Nanobody variants against a PadR transcription regulator

The starting design is a nanobody (VHH) that sits against helices and adjoining loops of a PadR N-terminal domain-containing transcription regulator from Veillonellaceae.

Target sequence: MDELVTKNQWKRLLTATFILELLLESDSYGNKLEKDIHARTKKIYKPNPNELYPVLRLMEERGFVKSQWDSPDKRSKRIYQIMDTGREAYPYMKDKVLEWVERFEKFITAVRDAFSK

Starting nanobody: EVQLVESGGGVVQPGGSLRLSCAASGFSISTYHLYWYRQAAGIERELIARIFTNGNADYVDSVKGRFTISRDNSENTMYLQMNSLRAEDTGLYYCAAFNYRDIQNLDNDYWGQGTLVTVSS

The two are predicted to dock like this:
């Protein structure tokens, strides 16, 4: 049954979904993903490294993404690529994000109405 | 009740073979990516092999060519065929099942209790 998502679950889903969306467009690296999520949310949300990299590690462990250094000798950037399993998961994750956005909107409207009389 | 139960562990000589099984009950594995982890004494649990819902599999370098992961959705079971076993393969072997599209709720991850593999002369 539908339950309210916790703050950690929401952040994990939102961050992972943005990562997949961005990697569908092009391979990327952590610092760029951070900046692109910030830009994509009109500078309202920027995941910090303590939020972003645990999600990337989880996504790599589960097989949604893979990564490698851009140079074996220099270690300048860790490049992430979406895997087929990530491509398969993305539309369901996006739909879940939009579902929760709709619920948040209803909640915000109800609270605003209650205090605005 | 949801369970993953490993079996097939045991004592084997170097160069020998074992086949591990991971039987699921209480849910269908068909919508789950399936994973084998191992934990040697004093070391963190490490992912060694995984098999996705579409049947594609990959492995860490240390087991490539020696281990083969497979799944049988009709038997609701995953397997790990381990060949050319080495002493460093000794450890507890765990199976895990994570839903292919669920990253937000880690409480829905399923884990087995482990089966011991000992490789010794």
């Amino acid at each position: 049954m539908d339950e309210l998502v916790t703050k950690n679950q929401w952040k994990r889903l939102l961050t992972a979904t943005f990562i997949l969306e961005l990697l569908l467009e092009s391979d990327s690296y952590g610092n760029k993903l951070e900046k692109d999520i910030h830009a994509r949310t009109k500078k309202i949300y920027k995941p910090n490294p303590n939020e972003l990299y645990p999600v990337l590690r989880l996504m790599e462990e589960r097989g949604f993404v893979k990564s490698q250094w851009d140079s074996p000798d220099k270690r300048s950037k860790r490049i992430y690529q979406i895997m087929d399993t990530g491509r398969e998961a993305y539309p369901y994750m996006k739909d879940k994000v939009l579902e929760w956005v709709e619920r948040f909107e209803k909640f915000i409207t109800a609270v605003r109405d209650a205090f605005s009389k | 009740e949801v369970q993953l139960v490993e079996s097939g562990g045991g004592v084997v000589q170097p160069g020998g073979s074992l086949r591990l099984s991971c039987a699921a009950s209480g849910f269908s594995i068909s919508t789950y990516h399936l994973y084998w982890y191992r934990q040697a004494a004093g070391i963190e649990r490490e992912l060694i092999a995984r098999i996705f819902t579409n049947g594609n599999a990959d492995y860490v370098d240390s087991v490539k060519g020696r281990f083969t992961i497979s799944r049988d959705n009709s038997e609701n079971t995953m397997y790990l065929q381990m060949n050319s076993l080495r002493a460093e393969d000794t450890g507890l072997y765990y199976c895990a099942a994570f839903n292919y599209r669920d990253i937000q709720n880690l409480d829905n991850d399923y884990w087995g209790q482990g089966t011991l593999v000992t490789v010794s002369s």

Numbering is sequential along each chain. The binder's Y35 (CDR1), Y37 (framework) and R50 (CDR2) hydrogen-bond to the target's E60–R62 stretch. In CDR3, D109 forms a salt bridge with target R62, while I103 rests among target A16, L58, M59 and F64.

All structures and binding changes here are computed predictions, unchecked by experiment. Each trial edits the reference, the best design so far, and is compared with it.

1. Problem: What does Y35E/R101I do? Solution: The pair is predicted to weaken binding greatly. In the reference, Y35 hydrogen-bonds to the backbone of target R62, and R101 in CDR3 lies against target Y92. The variant cannot be placed reliably, and neither edit can be blamed alone.

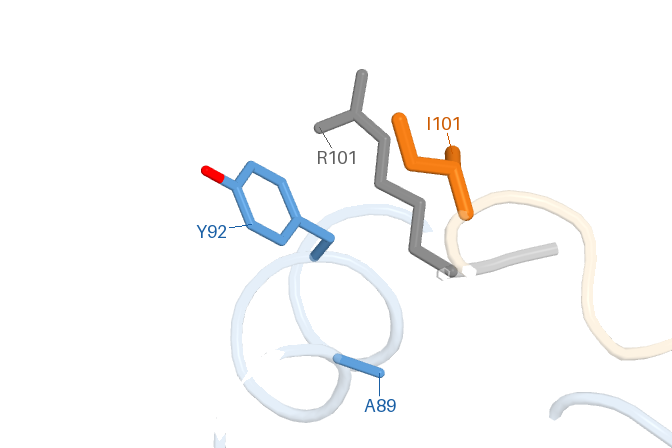
R101I near target A89 and Y92, with the old side chain gray, the new one orange and target residues blue. The close-ups each come from a single predicted structure, whose polar contacts are dashed; the text counts only contacts that most of the models share.

2. Problem: How does R101F fare? Solution: It ranks far worse. Phenylalanine could in principle stack with target Y92, arginine's partner, but no dependable pose emerges. Arginine's charge or flexible reach may matter.

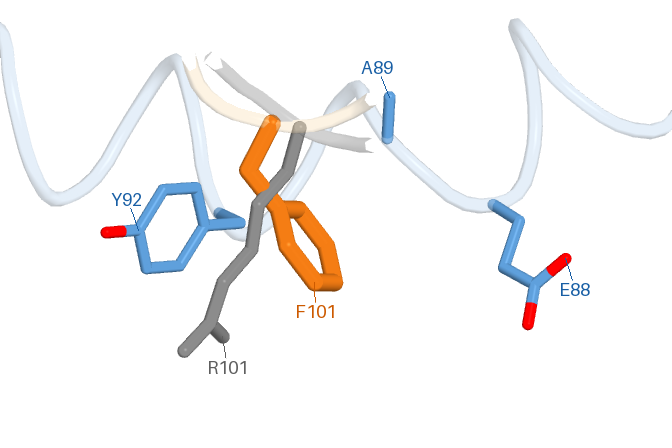
R101F beside target E88, A89 and Y92.

3. Problem: What follows from F98E in CDR3? Solution: It is predicted to impair binding severely. F98 leans on target R62, and although glutamate could pair with that arginine, the complex becomes uncertain. The site seems to prefer nonpolar bulk to an opposite charge.

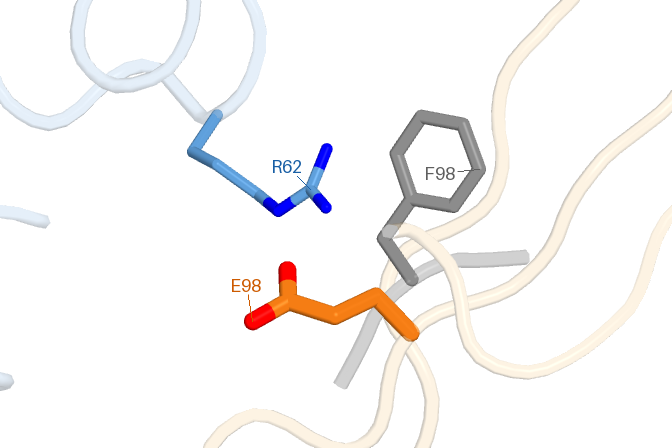
F98E beside target R62.

4. Problem: What happens with R50Q in CDR2? Solution: Predicted binding diminishes sharply. R50 hydrogen-bonds to the backbone of target E60 and E61, and the variant has no reliable pose. Shorter, neutral glutamine probably serves these carbonyls at a helix end less well.

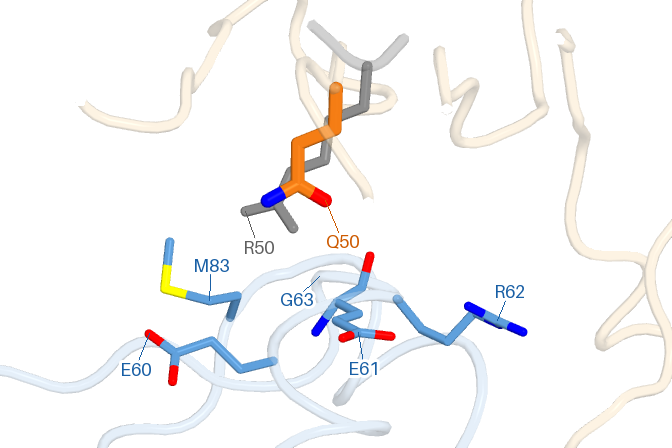
R50Q near target E60, E61 and R62.

5. Problem: And R50Y? Solution: This ranks far worse, again without a trustworthy pose. Tyrosine is long, but its single hydroxyl is probably a poor substitute for arginine's several donors to the target backbone.

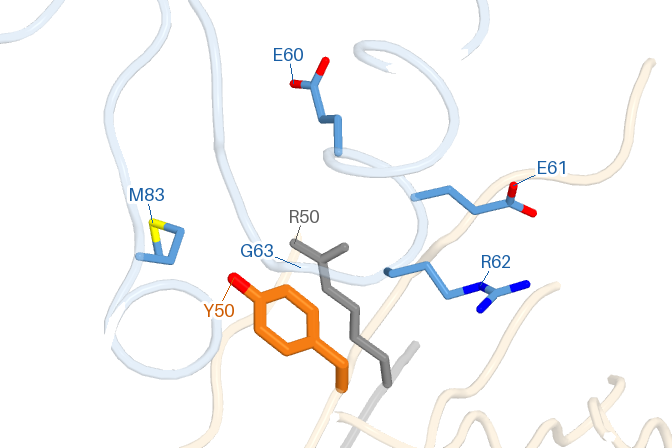
R50Y near target E60, E61 and R62.

6. Problem: What does Y100P in CDR3 do? Solution: It is predicted to improve binding and becomes the reference. Tyrosine lay against target E88, whereas proline only grazes target A89 and Y92. R101 now forms a salt bridge with target E88, Y37 hydrogen-bonds to target R62, and F98 meets target F64, though I103 leaves target A16, L58 and M59. Proline restricts the backbone, so it may help by shaping the loop.

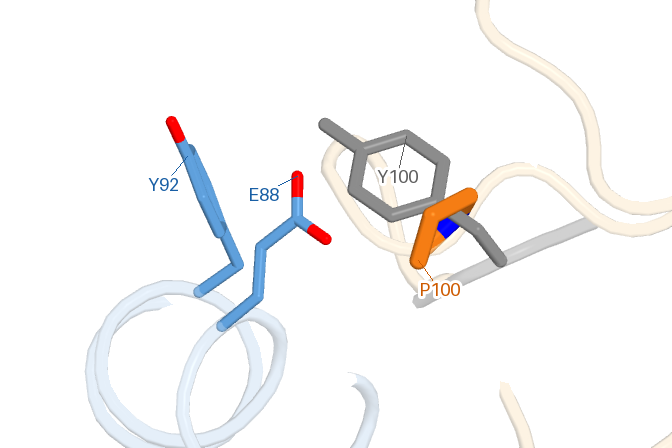
Y100P beside target E88 and Y92.

7. Problem: How does R50Y/R101Y compare? Solution: It ranks far worse. The edits remove the arginine that bonds to the target's E60 and E61 backbone and the one that pairs with target E88, leaving no credible pose. R50Y was already damaging alone, so R101Y's share is unknown.

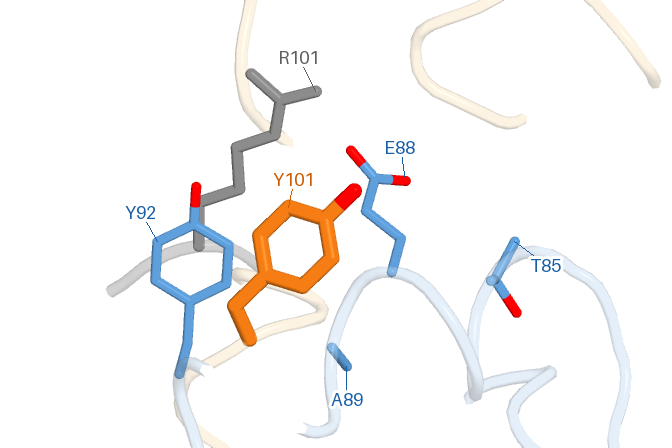
R101Y near target T85, E88, A89 and Y92.

8. Problem: What comes of I103Q in CDR3? Solution: It is predicted to weaken binding. The reference's I103 nestles against target A89 and M93, while glutamine merely brushes target L13 and K96. Neighboring Q104 also loses a hydrogen bond to target K96. A polar amide probably suits this largely nonpolar surface poorly.

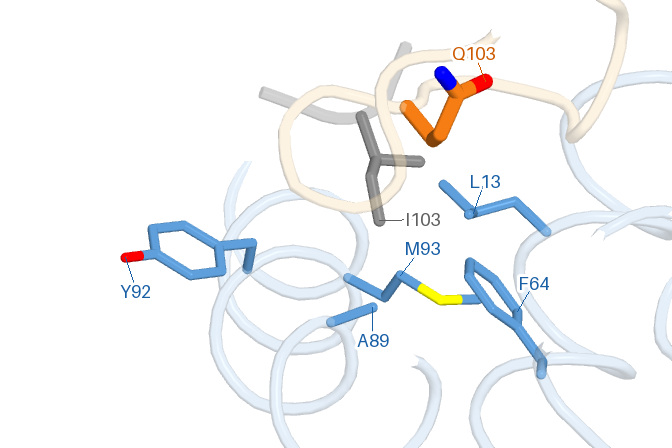
I103Q among target L13, F64, A89, Y92 and M93.

9. Problem: What is the effect of N108Q in CDR3? Solution: Predicted binding is essentially unchanged, and the reference stays. The longer amide turns a glancing contact with target R62 into a fuller one, apparently to little benefit.

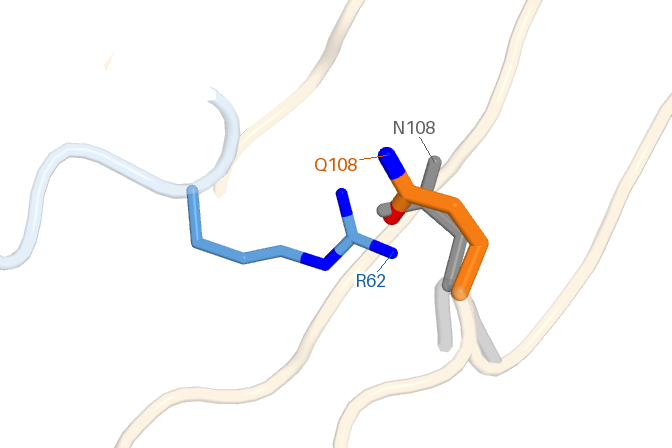
N108Q beside target R62.

10. Problem: How does I103A/L106V in CDR3 fare? Solution: The pair is predicted to strengthen binding, and both edits are carried forward. Position 103 trades target A89 for M59 and F64 while keeping M93. Position 106 still rests on target L58 but leaves R12 and A16. The pose shifts: H33 meets target F64, D102 forms a salt bridge with target K96, and Q104 hydrogen-bonds to target R12, while the Y37, F98 and R101 contacts gained in trial 6 disappear. Smaller nonpolar side chains may let the loop settle differently, though neither edit can be credited alone.

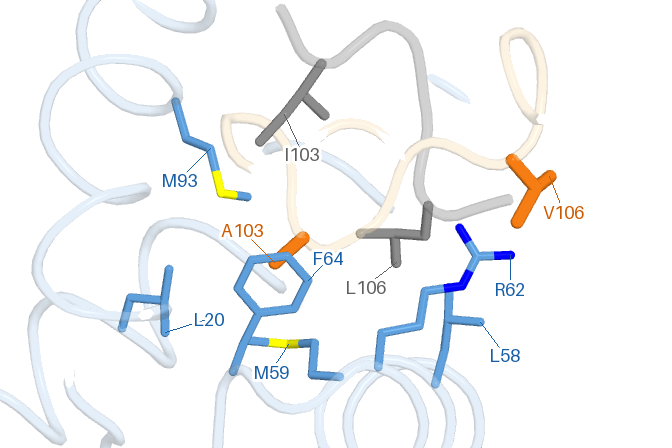
I103A/L106V among target L58, M59, R62, F64 and M93.

11. Problem: What does N99P in CDR3 do? Solution: It is predicted to impair binding greatly. N99 only skims target F64, so its contacts do not explain why the variant lacks a reliable pose. Proline may force an unsuitable backbone shape here.

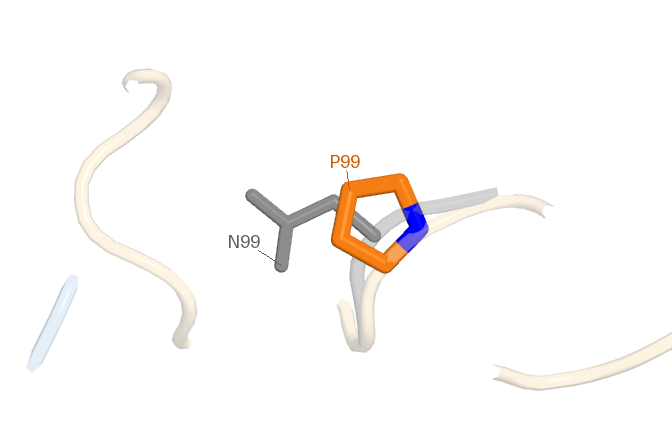
N99P, with no target residue close enough to be drawn.

12. Problem: What about R101I on its own? Solution: It ranks far worse. Isoleucine keeps the contact with target Y92, and Q104 gains one with target V55. However, H33 loses target F64, and A103 loses target M59 and M93. This reference has no salt bridge from R101 to target E88, so arginine may instead help position the surrounding interface.

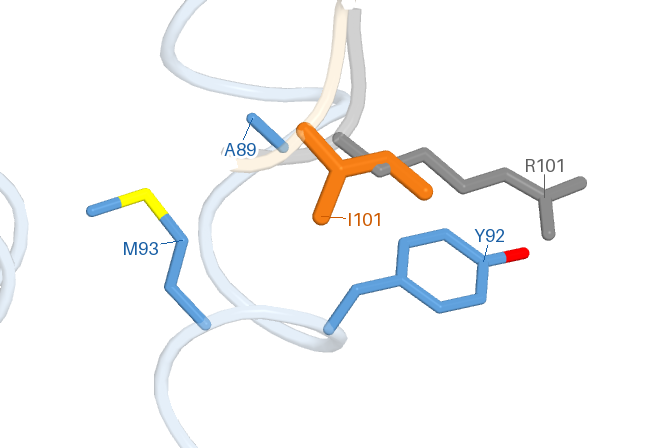
R101I near target A89, Y92 and M93.

13. Problem: What results from H33F/R101L? Solution: Binding is predicted to diminish steeply. H33 in CDR1 touched target F64 and R101 touched target Y92, but the variant's placement is uncertain. Earlier trials make the loss of arginine a plausible cause, although H33F is not tested separately.

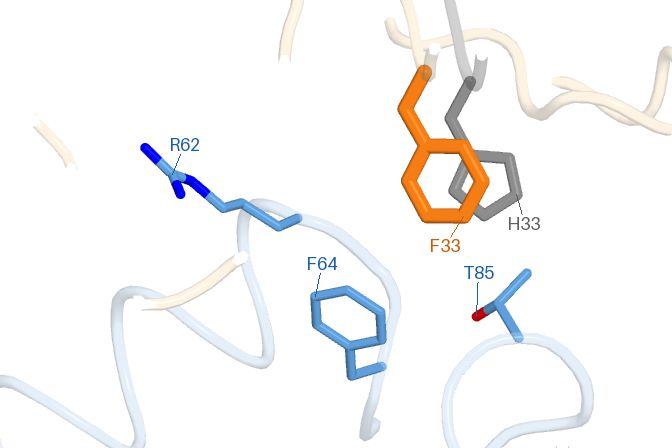
H33F near target R62, F64 and T85.

14. Problem: How does H33W compare? Solution: It is predicted to boost binding and becomes the reference. Histidine lay against target F64 alone, whereas tryptophan spans target R62, F64 and T85, probably because its broad ring covers more of this surface. As the pose shifts, Y37 regains its hydrogen bond to target R62, F98 returns to target F64, and N105 meets target Q9. In exchange, F52 leaves target M83, and A103 leaves target M59 and F64.

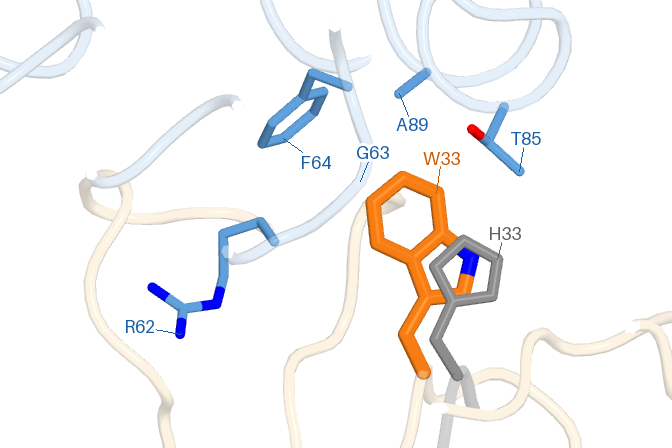
H33W near target R62, G63, F64, T85 and A89.

15. Problem: What happens with N108M? Solution: It ranks about the same and is not kept. Methionine preserves asparagine's packing against target R62 but loses its hydrogen bond, suggesting that this bond is dispensable or offset by nonpolar contact.

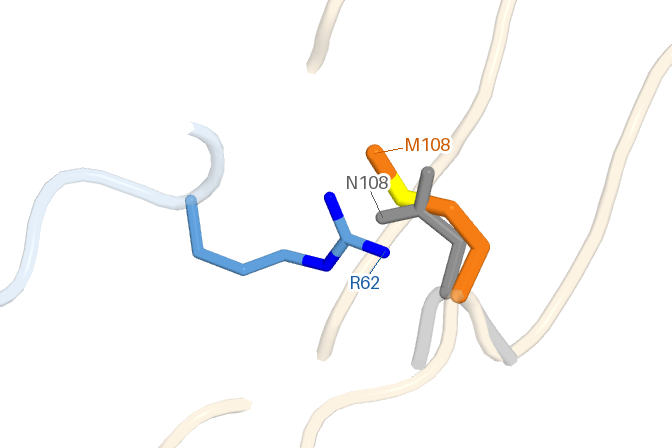
N108M beside target R62.

16. Problem: What follows from F98L/D102R in CDR3? Solution: The pair is predicted to weaken binding. Leucine retains the contacts with target R62 and F64, but R102 loses aspartate's salt bridge to target K96 and finds no lasting partner. V106 gains target M59 and F64, while W33 loses target R62 and N105 loses target Q9. Reversing a charge near lysine is a likely cost, though the edits are not separated.

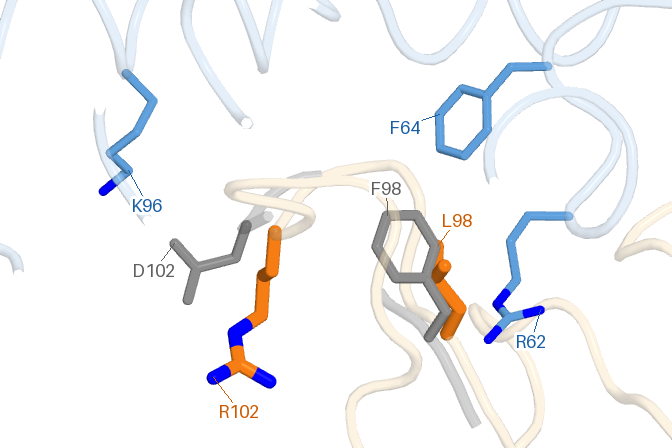
F98L/D102R near target R62, F64 and K96.

17. Problem: How does P100E/V106W fare? Solution: It ranks far worse. P100 lightly contacts target A89, Y92 and M93, while V106 sits against target L58 and hydrogen-bonds through its backbone to target R62. The variant has no dependable pose. Glutamate may loosen the loop, tryptophan may crowd the site, or both.

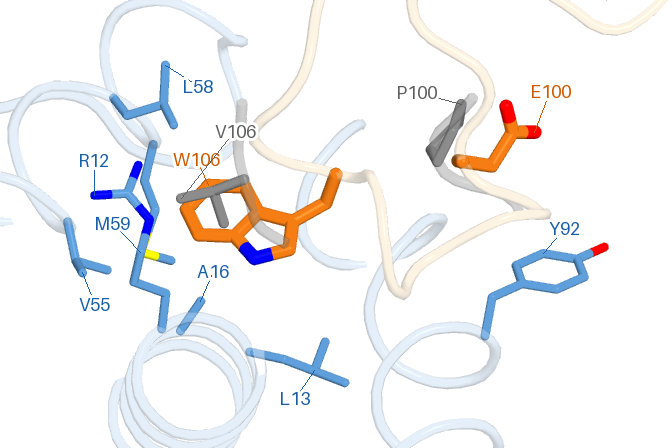
P100E/V106W near target R12, A16, L58, M59 and Y92.

The best design overall comes from trial 14. It carries H33W/Y100P/I103A/L106V and ranks far better than the start in predicted binding.

Final nanobody: EVQLVESGGGVVQPGGSLRLSCAASGFSISTYWLYWYRQAAGIERELIARIFTNGNADYVDSVKGRFTISRDNSENTMYLQMNSLRAEDTGLYYCAAFNPRDAQNVDNDYWGQGTLVTVSS

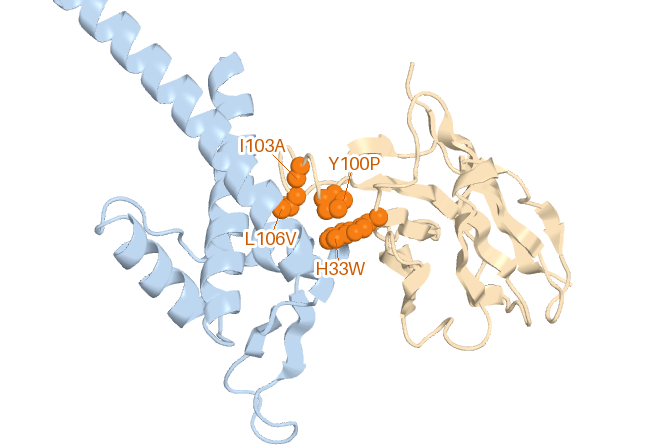
The final complex, with the target pale blue, the binder pale orange and side chains that differ from the start as orange spheres.

The predictions favor a binder that surrounds the target's E60–F64 stretch. R50, Y35 and Y37 supply hydrogen bonds there, while aromatic W33 and F98 cover target R62 and F64. In CDR3, they favor arginine at 101 against target Y92 and proline at 100. Compact nonpolar residues at 103 and 106, and aspartate at 102 facing target K96, also appear suitable, though that evidence comes from paired edits. Position 108 tolerates glutamine or methionine.

The predictions argue against replacing R50 or R101, and against glutamate at 98, proline at 99 or glutamine at 103.